The target is the toxin component of a toxin-antitoxin system from Brevibacterium; the sequence shown may be one domain of it. The binder is a nanobody, and residues are numbered sequentially along each chain.

Target sequence: MDIEATLTEWEDGCDLVISAVAPVDRATVWSYVTDPDSASQWFAPWSRDDDVVTFDFDGEQLTGEIMGSEDERFFLLELPFGRVGLSVGEQTPDSTRLTVTHTFATCEEAAHTVPEIGPVWDTHLRALLTELGVKNVDIDEDSQARMYANLTVEDQ

Starting nanobody: QVQLQESGGGLVQAGGSLTLSCAVSGLTFINYIMGWFRQAPGKEREFVAAIGLTRSRTYYTDSVKGRFTISRDNAKNTVFLQMNSLKPEDTAVYYCAARLAFDRSGPYDPDAYYYWGQGTQVTVSS

In silico complex, binder last:
């Protein structure tokens, strides 16, 4: 099982895009992503009041705003550290592409930040894959660091 | 309950070495940038070093570059500060601190660090 990561430049920003394919149908993947009990296993406990989502990191709370969502497709959050999206796409009826996106104002900012934040997202995505029953998702620390230290902007 | 506990301080001659350790419990270690700060008598607490989730992302104040090395062991929830070529001006109480990796602040600002240890004294004699 391979996780893929890229930096993608847009007119008004730069995205860190991390994706993996899980041999699990889209509806099931979406339930593991969005259910608060499941989310507490791979990411952090969370709660929602209207468009406001609060994550609890060991007693420290981070609050974000839902900027958009569509059931079984995606959600987009505005968080204090940037805009973060998660999407699920059908590869086959029995497999799903999970994509995490973290948007930065510029690719220069992304290049400075991704070596730090990329391994954090990578670790949480691997935890989600484990919750979905995917095997062999572990990565050694040095390989993970190299993966995010060496990203270059890809042309689209 | 989050706890950060420093150890390894002591008295050492100038030019000597010490290794500080910080044992961390009660938090999800992979979400945190770990840092070392120090405070000499009559001075404000100052940034020394910080390390992100991976060992390769490190930050140092200019006066310790090349002499101090920060590292972390994620399996043991422990962060270390190897201090070589110690000088009398390195004399201070050294504090371990933790901040979320998701914070946009740089690693240098003590106000961004949410959890703190009680400190360990390092004294460097002439």
């Amino acid at each position: 099982m391979d996780i893929e990561a890229t930096l993608t430049e847009w007119e008004d920003g730069c995205d860190l895009v991390i994706s993996a394919v899980a041999p699990v149908d889209r509806a099931t993947v979406w339930s593991y992503v969005t259910d608060p009990d499941s989310a507490s296993q791979w990411f952090a406990p969370w709660s929602r009041d209207d468009d406001v989502v609060t994550f609890d990191f060991d007693g420290e709370q981070l609050t974000g705003e839902i900027m958009g969502s569509e059931d079984e497709r995606f959600f987009l959050l505005e968080l204090p550290f940037g805009r973060v999206g998660l999407s699920v796409g059908e590869q086959t009826p029995d497999s799903t592409r999970l994509t995490v996106t973290h948007t930065f104002a510029t690719c220069e900012e992304a290049a400075h930040t991704v070596p730090e934040i990329g391994p954090v997202w990578d670790t949480h995505l691997r935890a989600l894959l484990t919750e979905l029953g995917v095997k062999n998702v572990d990565i050694d620390e040095d390989s993970q660091a190299r993966m995010y230290a060496n990203l270059t902007v890809e042309d689209q | 309950q989050v706890q950060l506990q420093e150890s390894g301080g002591g008295l050492v001659q100038a030019g000597g070495s010490l290794t500080l350790s910080c044992a961390v419990s009660g938090l999800t270690f992979i979400n945190y940038i770990m840092g070392w700060f120090r405070q000499a008598p009559g001075k404000e607490r100052e940034f020394v070093a910080a390390i992100g989730l991976t060992r390769s992302r490190t930050y140092y104040t200019d006066s310790v570059k090349g002499r101090f090395t920060i590292s972390r062991d994620n399996a043991k929830n422990t962060v270390f500060l190897q201090m070589n070529s110690l000088k009398p001006e390195d004399t201070a109480v050294y504090y371990c601190a933790a901040r979320l990796a998701f914070d946009r602040s740089g690693p240098y600002d003590p106000d961004a660090y949410y959890y703190w240890g009680q400190g360990t004294q390092v004294t460097v004699s002439s």

All structures here are computed models, and whether a change strengthens, weakens or leaves binding alone was likewise judged by calculation, not by experiment.

The first variant changes leucine 100 to isoleucine, and it is predicted to bind far worse than the starting design. Leu100 lies in CDR3, where it packs against the target's Phe57 and Glu60. With isoleucine the model no longer settles on a reliable pose, so no new contacts can be read. The two side chains are equally greasy and equal in size, so the difference in branching may be what matters. The starting design remains the current lead.

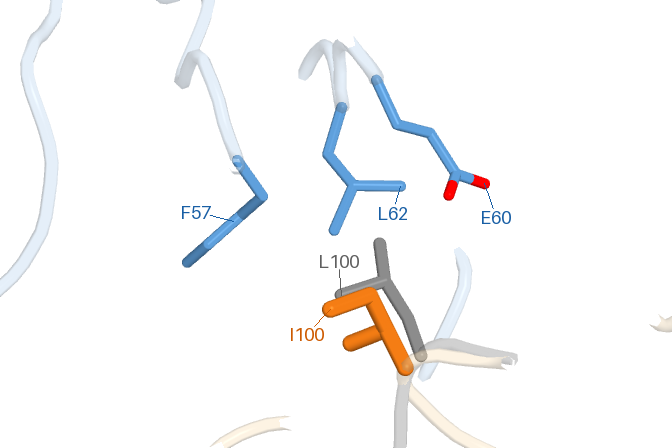
Leucine 100 to isoleucine, with the variant laid onto the earlier design's pose: old side chain gray, new one orange, and target residues Phe57, Glu60 and Leu62 blue. The close-ups each come from a single predicted structure, whose polar contacts are dashed; a bond that most other predictions lack is treated as absent in the text.

The next variant changes tyrosine 32 to arginine, in CDR1. The modelled interface improves greatly. Tyr32 hydrogen-bonds to the backbone of the target's Phe57 and to Asp58. Arg32 keeps the Phe57 bond and forms salt bridges with Asp58 and Glu60; a positive charge probably suits this acidic pair better than a neutral ring. Elsewhere, the binder's Arg55 gains a salt bridge with Asp142, and the backbone of Leu53 a hydrogen bond to Glu116. Arginine 32 is carried forward in the new current lead.

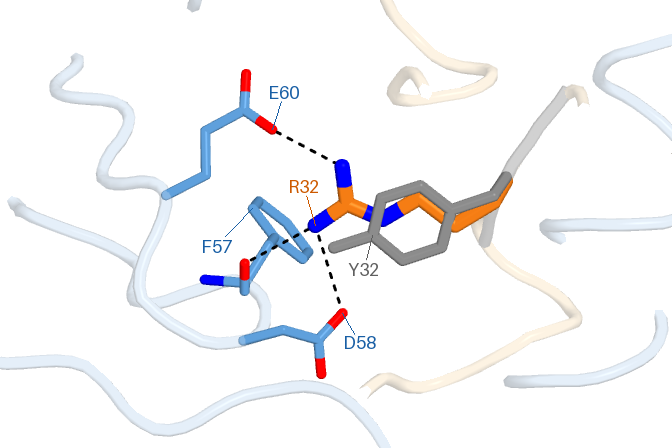
Tyrosine 32 to arginine, beside target residues Phe57, Asp58 and Glu60.

Three CDR1 changes come together next: glycine 26 to arginine, leucine 27 to asparagine and arginine 32 to leucine. The variant is strongly disfavored by the calculation. In the current lead, Gly26 only grazes the target's Asp58, Leu27 packs on it, and Arg32 holds its salt bridges with Asp58 and Glu60. The variant has no dependable pose. Losing the charge at 32 may contribute, since leucine cannot pair with acids, but the three changes are not separated. The lead is unchanged.

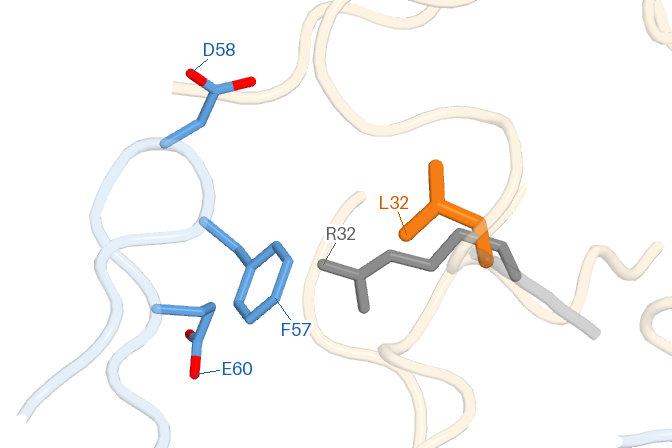
Arginine 32 to leucine, with target residues Phe57, Asp58 and Glu60.

In CDR2, leucine 53 to tryptophan leaves predicted binding about where it was. Leu53 packs on the target's Pro119 and Val120, and its backbone hydrogen-bonds to Glu116. Trp53 keeps the backbone bond and the Pro119 contact, loses Val120 and gains a hydrogen bond to Gln144. The gain and the loss may roughly cancel. Leucine stays in the lead.

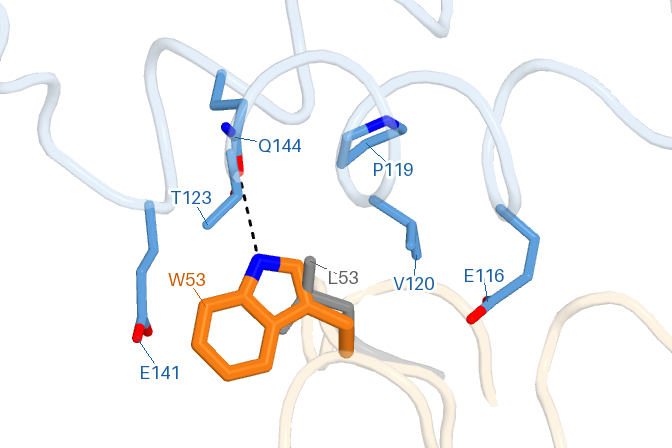
Leucine 53 to tryptophan, among target residues Glu116, Pro119, Val120, Thr123, Glu141 and Gln144.

Another triple variant combines asparagine 31 to serine, arginine 55 to tyrosine and tyrosine 115 to proline. It is predicted to bind much more weakly than the current lead. There, Asn31 hydrogen-bonds to the target's His124, Arg55 forms salt bridges with Glu141 and Asp142, and Tyr115 hydrogen-bonds to the backbone of Asp58. The model of the variant is too uncertain to show what replaces them. Tyrosine cannot supply arginine's charge and proline cannot supply tyrosine's hydroxyl, though neither loss can be blamed alone. The lead stands.

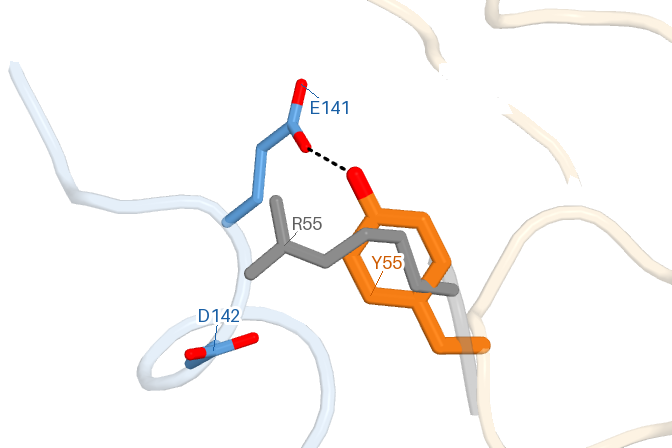
Arginine 55 to tyrosine, facing target residues Glu141 and Asp142.

Threonine 54 to histidine, in CDR2, is favored by the calculation by a plain margin. Thr54 packs on the target's Pro119 and Ala145. His54 keeps Ala145, exchanges Pro119 for Glu141 and adds a hydrogen bond to Asp142. A larger, polar ring plausibly makes more of this acidic edge. The binder's Arg57 also gains a salt bridge with Glu116, while Phe102 loses its contact with Ile117 and Arg104 shifts from Phe81 to the target's Phe104. Histidine 54 joins arginine 32 in the new current lead.

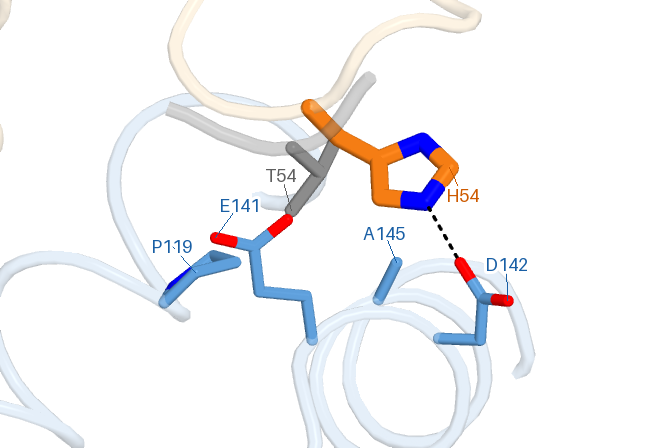
Threonine 54 to histidine, near target residues Pro119, Glu141, Asp142 and Ala145.

Proline 107 to threonine, in CDR3, is predicted to bind about as well as the current lead. Neither side chain has a lasting contact with the target, which probably explains the indifference. Proline is kept.

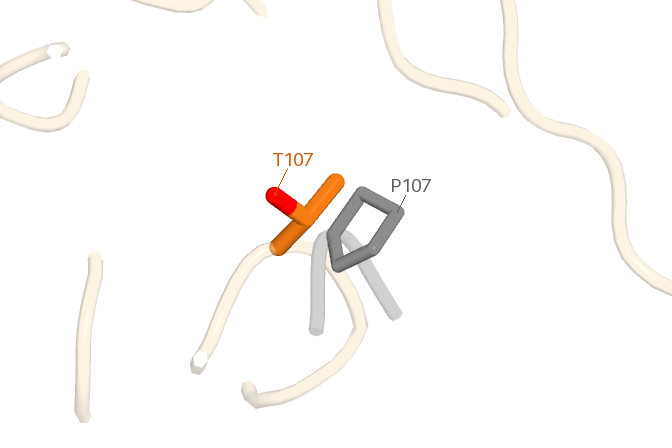
Proline 107 to threonine, with no target residue close enough to be drawn.

The following variant joins asparagine 31 to tyrosine, histidine 54 to serine and tyrosine 114 to arginine. Its modelled interface deteriorates severely, with no trustworthy pose. The current lead has Asn31 bonded to the target's His124, His54 resting on Glu141 and Ala145 and bonded to Asp142, and Tyr114, in CDR3, packing on Glu60. Serine is too small to replace histidine's reach, which may be part of the loss; the combination hides each change's share. Nothing is carried forward.

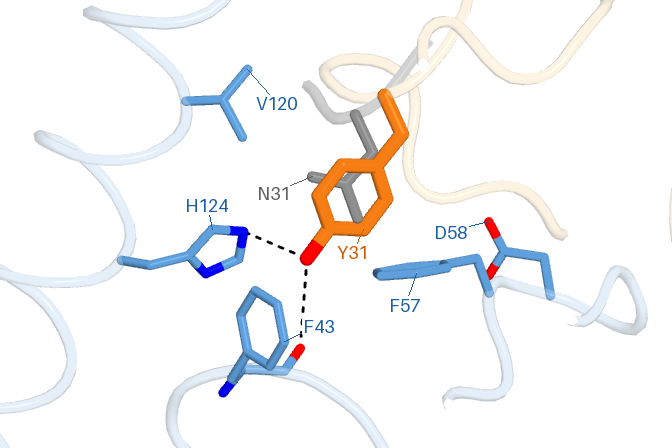
Asparagine 31 to tyrosine, with target residues Phe43, Phe57, Asp58, Val120 and His124.

Isoleucine 30 to valine, arginine 57 to tyrosine and tyrosine 114 to asparagine are then made together, and the variant is predicted to bind worse. Val30 keeps the target's Thr123 but loses His124. Tyr57 keeps Pro115 but loses both the packing and the salt bridge with Glu116, as an uncharged side chain must lose the latter. Asn114 still packs on Glu60 and adds a hydrogen bond, so that position shows no obvious deficit. Which change costs most is unresolved, and the lead stays as it was.

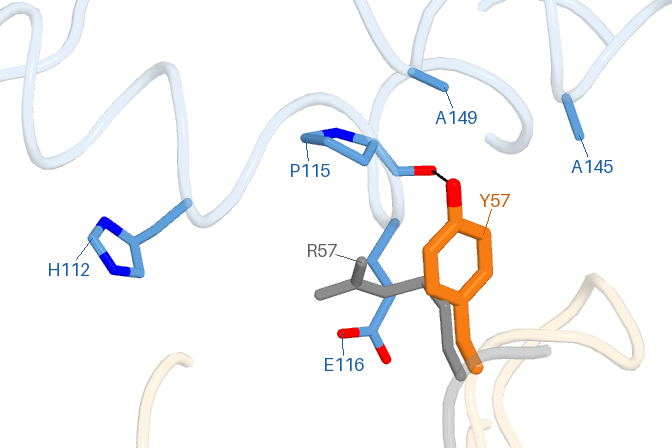
Arginine 57 to tyrosine, with target residues His112, Pro115, Glu116, Ala145 and Ala149.

Leucine 53 to tryptophan is now repeated beside histidine 54. Again the calculation finds no real difference. The backbone bond to the target's Glu116 persists, while packing moves from Pro119 and Val120 to Glu141. Nearby, Ile30 gains Val120 and Arg104 gains Phe81. The site seems to accept either large hydrophobic side chain, and leucine remains in the lead.

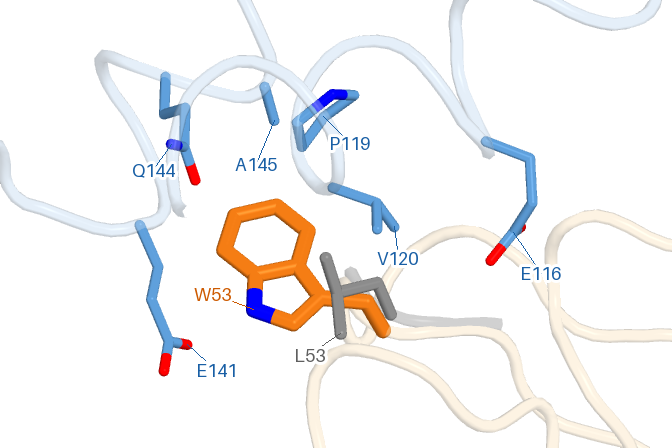
Leucine 53 to tryptophan, with target residues Glu116, Pro119, Val120, Glu141, Gln144 and Ala145.

Next come threonine 28 to histidine, phenylalanine 102 to leucine and tyrosine 115 to asparagine. Together they are predicted to bind far more weakly. His28 keeps its bonds to the target's Asp58 and packs on it too. Leu102 loses Phe57 but still touches Phe43, Phe81, Ile117, Val120 and Trp121. Asn115 gives up the hydrogen bond to the Asp58 backbone, and Asn31 loses its bond to His124. Loss of an aromatic ring among aromatic neighbours may hurt, but the contacts do not single out a cause. The lead does not change.

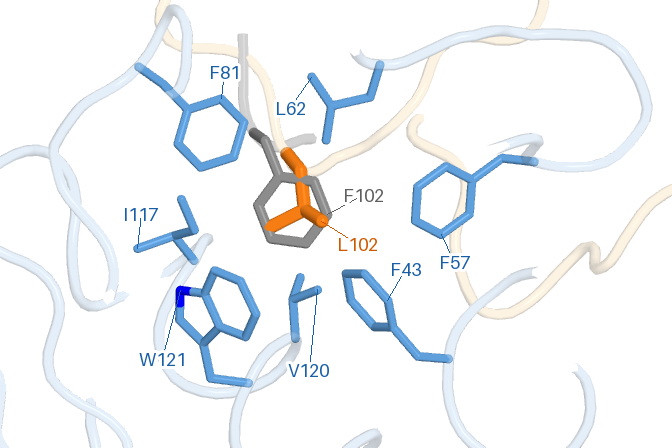
Phenylalanine 102 to leucine, among target residues Phe43, Phe57, Leu62, Phe81, Ile117, Val120 and Trp121.

A variant with leucine 53 to tyrosine, phenylalanine 102 to tyrosine and tyrosine 114 to aspartate is heavily disfavored by the calculation. Tyr53 retains Leu53's contacts and adds a hydrogen bond to the target's Gln144; Tyr102 retains the hydrophobic packing and bonds to His124. Asp114, however, sits close to Glu60, and repulsion between like charges is a likely contributor. Asn31 also loses its bond to His124. The lead is retained.

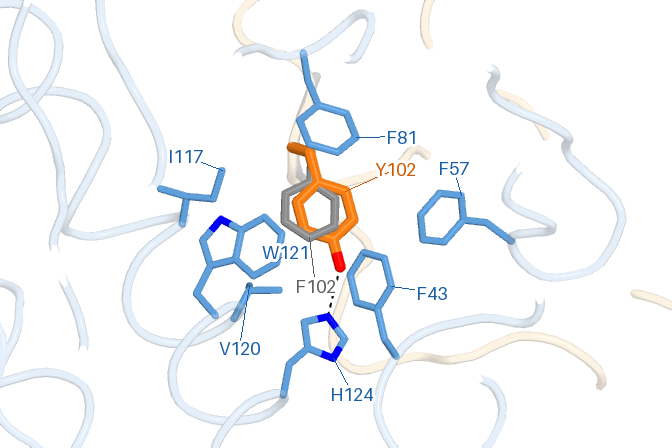
Phenylalanine 102 to tyrosine, with target residues Phe43, Phe57, Phe81, Ile117, Val120, Trp121 and His124.

Leucine 53 to alanine, leucine 100 to tryptophan and tyrosine 114 to tryptophan form another triple. The modelled interface becomes much worse. Ala53 keeps only the backbone bond to the target's Glu116, being too small to hold Pro119 and Val120. Trp100 trades Glu60 for Phe81, and Trp114 still packs on Glu60. His54 turns to Pro119 and Val120, losing its bond to Asp142. The blame cannot be divided, and the lead is kept.

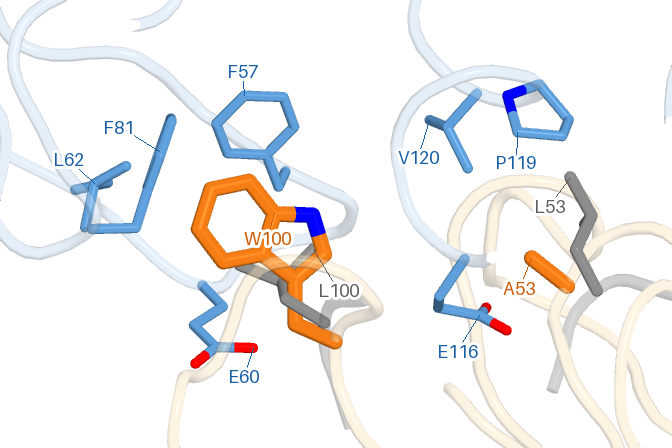
Leucine 100 to tryptophan and leucine 53 to alanine, with target residues Phe57, Glu60, Leu62, Phe81, Glu116, Pro119 and Val120.

Glycine 52 to proline, in CDR2, gives predicted binding on a par with the current lead. Gly52 hardly reaches the target's Glu116, whereas Pro52 packs on it. In exchange, Ile33 and the backbone of Leu53 lose Glu116, and His54 swaps its bond to Asp142 for one to Gln144. These shifts may offset one another. Glycine is kept.

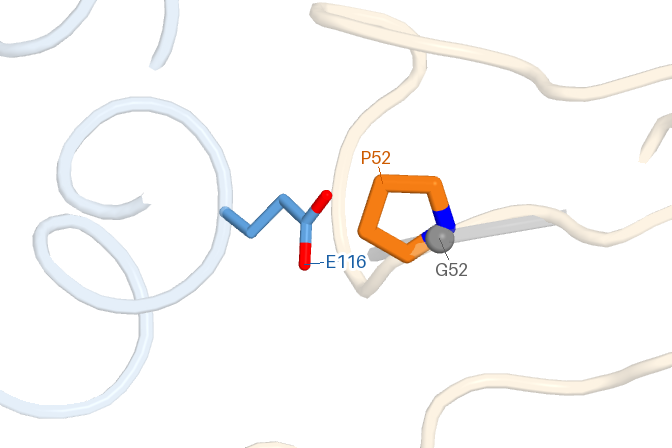
Glycine 52 to proline, beside target residue Glu116.

Leucine 53 to tryptophan returns, now with aspartate 103 to leucine and arginine 104 to tyrosine in CDR3. This variant is predicted to bind more tightly, by a plain margin. Trp53 packs on the target's Pro119, Val120, Glu141, Gln144 and Ala145. Asp103 has no lasting contact, but Leu103 packs on Leu62, Pro80 and Phe81, a greasy patch that should suit it. Tyr104 packs on Thr113 and Glu116, forgoing Arg104's salt bridge with Glu109. As tryptophan 53 alone made no difference on this same lead, the gain seems to need one or both CDR3 changes. All three are carried forward with arginine 32 and histidine 54.

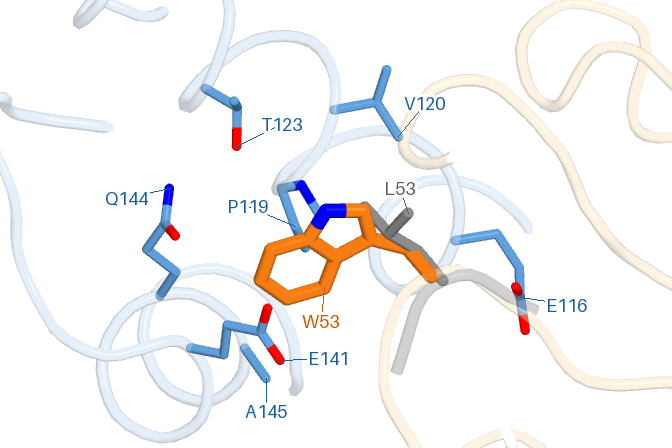
Leucine 53 to tryptophan, with target residues Glu116, Pro119, Val120, Thr123, Glu141, Gln144 and Ala145.

Tyrosine 104 to methionine, made alone, is predicted to bind worse than this new lead. Met104 leaves the target's Thr113 and Glu116 and packs on Phe81. Trp53 also loses Val120 and Ala145, although its backbone regains a bond to Glu116. Methionine lacks tyrosine's aromatic ring and hydroxyl, which may matter here. Tyrosine stays.

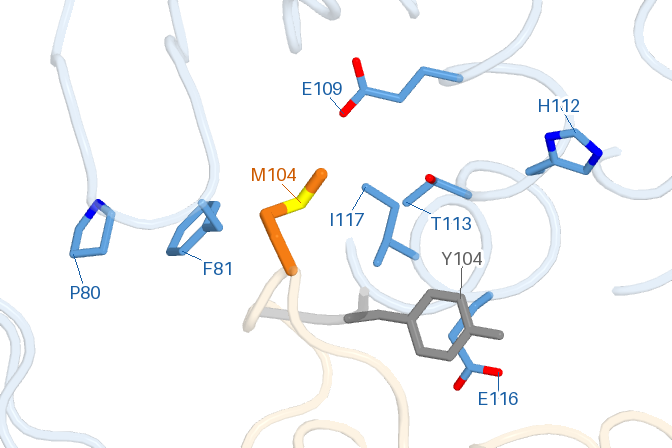
Tyrosine 104 to methionine, with target residues Pro80, Phe81, Glu109, His112, Thr113, Glu116 and Ile117.

Arginine 32 to tyrosine, tyrosine 104 to arginine and tyrosine 114 to arginine are combined next, and the result is predicted to bind far worse. Tyr32 keeps bonds to the target's Phe57 backbone and Asp58 but loses the salt bridges with Asp58 and Glu60. Arg104 regains a salt bridge with Glu109, and Arg114 still packs on Glu60. The lost charge pairing at 32 is a plausible factor, but the changes are not isolated. The lead is unchanged.

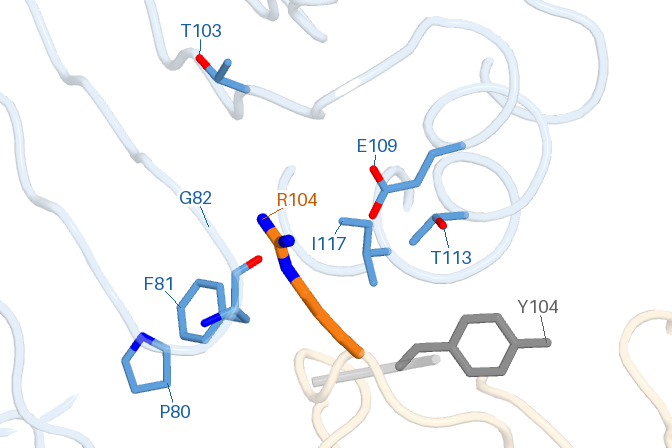
Tyrosine 104 to arginine, with target residues Pro80, Phe81, Gly82, Thr103, Glu109, Thr113 and Ile117.

The overall best design therefore carries arginine 32, tryptophan 53, histidine 54, leucine 103 and tyrosine 104, and is predicted to bind far better than the starting nanobody.

Best design: QVQLQESGGGLVQAGGSLTLSCAVSGLTFINRIMGWFRQAPGKEREFVAAIGWHRSRTYYTDSVKGRFTISRDNAKNTVFLQMNSLKPEDTAVYYCAARLAFLYSGPYDPDAYYYWGQGTQVTVSS

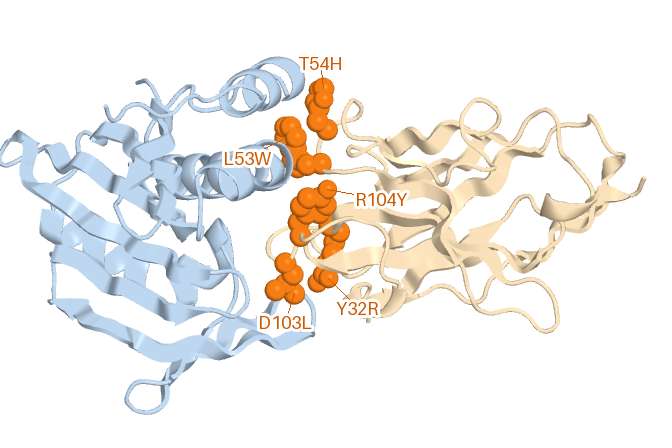
The whole final complex, target pale blue and binder pale orange, with the side chains that differ from the start as orange spheres.

For this target, the predictions favor a binder that answers acidic residues with positive or polar side chains and fills the hydrophobic surface between them. The clearest single gain is arginine at 32, facing Asp58 and Glu60. Histidine at 54 is favored over threonine beside Glu141 and Asp142, and arginines at 55 and 57 are best kept for their salt bridges with Asp142 and Glu116, though their replacements were tried only in combinations.

In CDR3, position 100 favors leucine over isoleucine, and tyrosine at 104 is favored over methionine. Leucine at 103 suits the patch of Leu62, Pro80 and Phe81, but its benefit was never isolated. Phenylalanine 102 sits among Phe43, Phe57, Phe81, Val120 and Trp121, and both of its replacements appear only in losing combinations; the same holds for every change to Asn31, Tyr114 and Tyr115, so keeping these residues is the cautious choice. Position 53 accepts leucine or tryptophan, while positions 52 and 107 tolerate the single changes tried.

What to avoid, on these predictions, is giving up the charge at 32 or placing an acid near Glu60. Added contacts alone are no guarantee: several variants gain some and are still predicted to bind worse.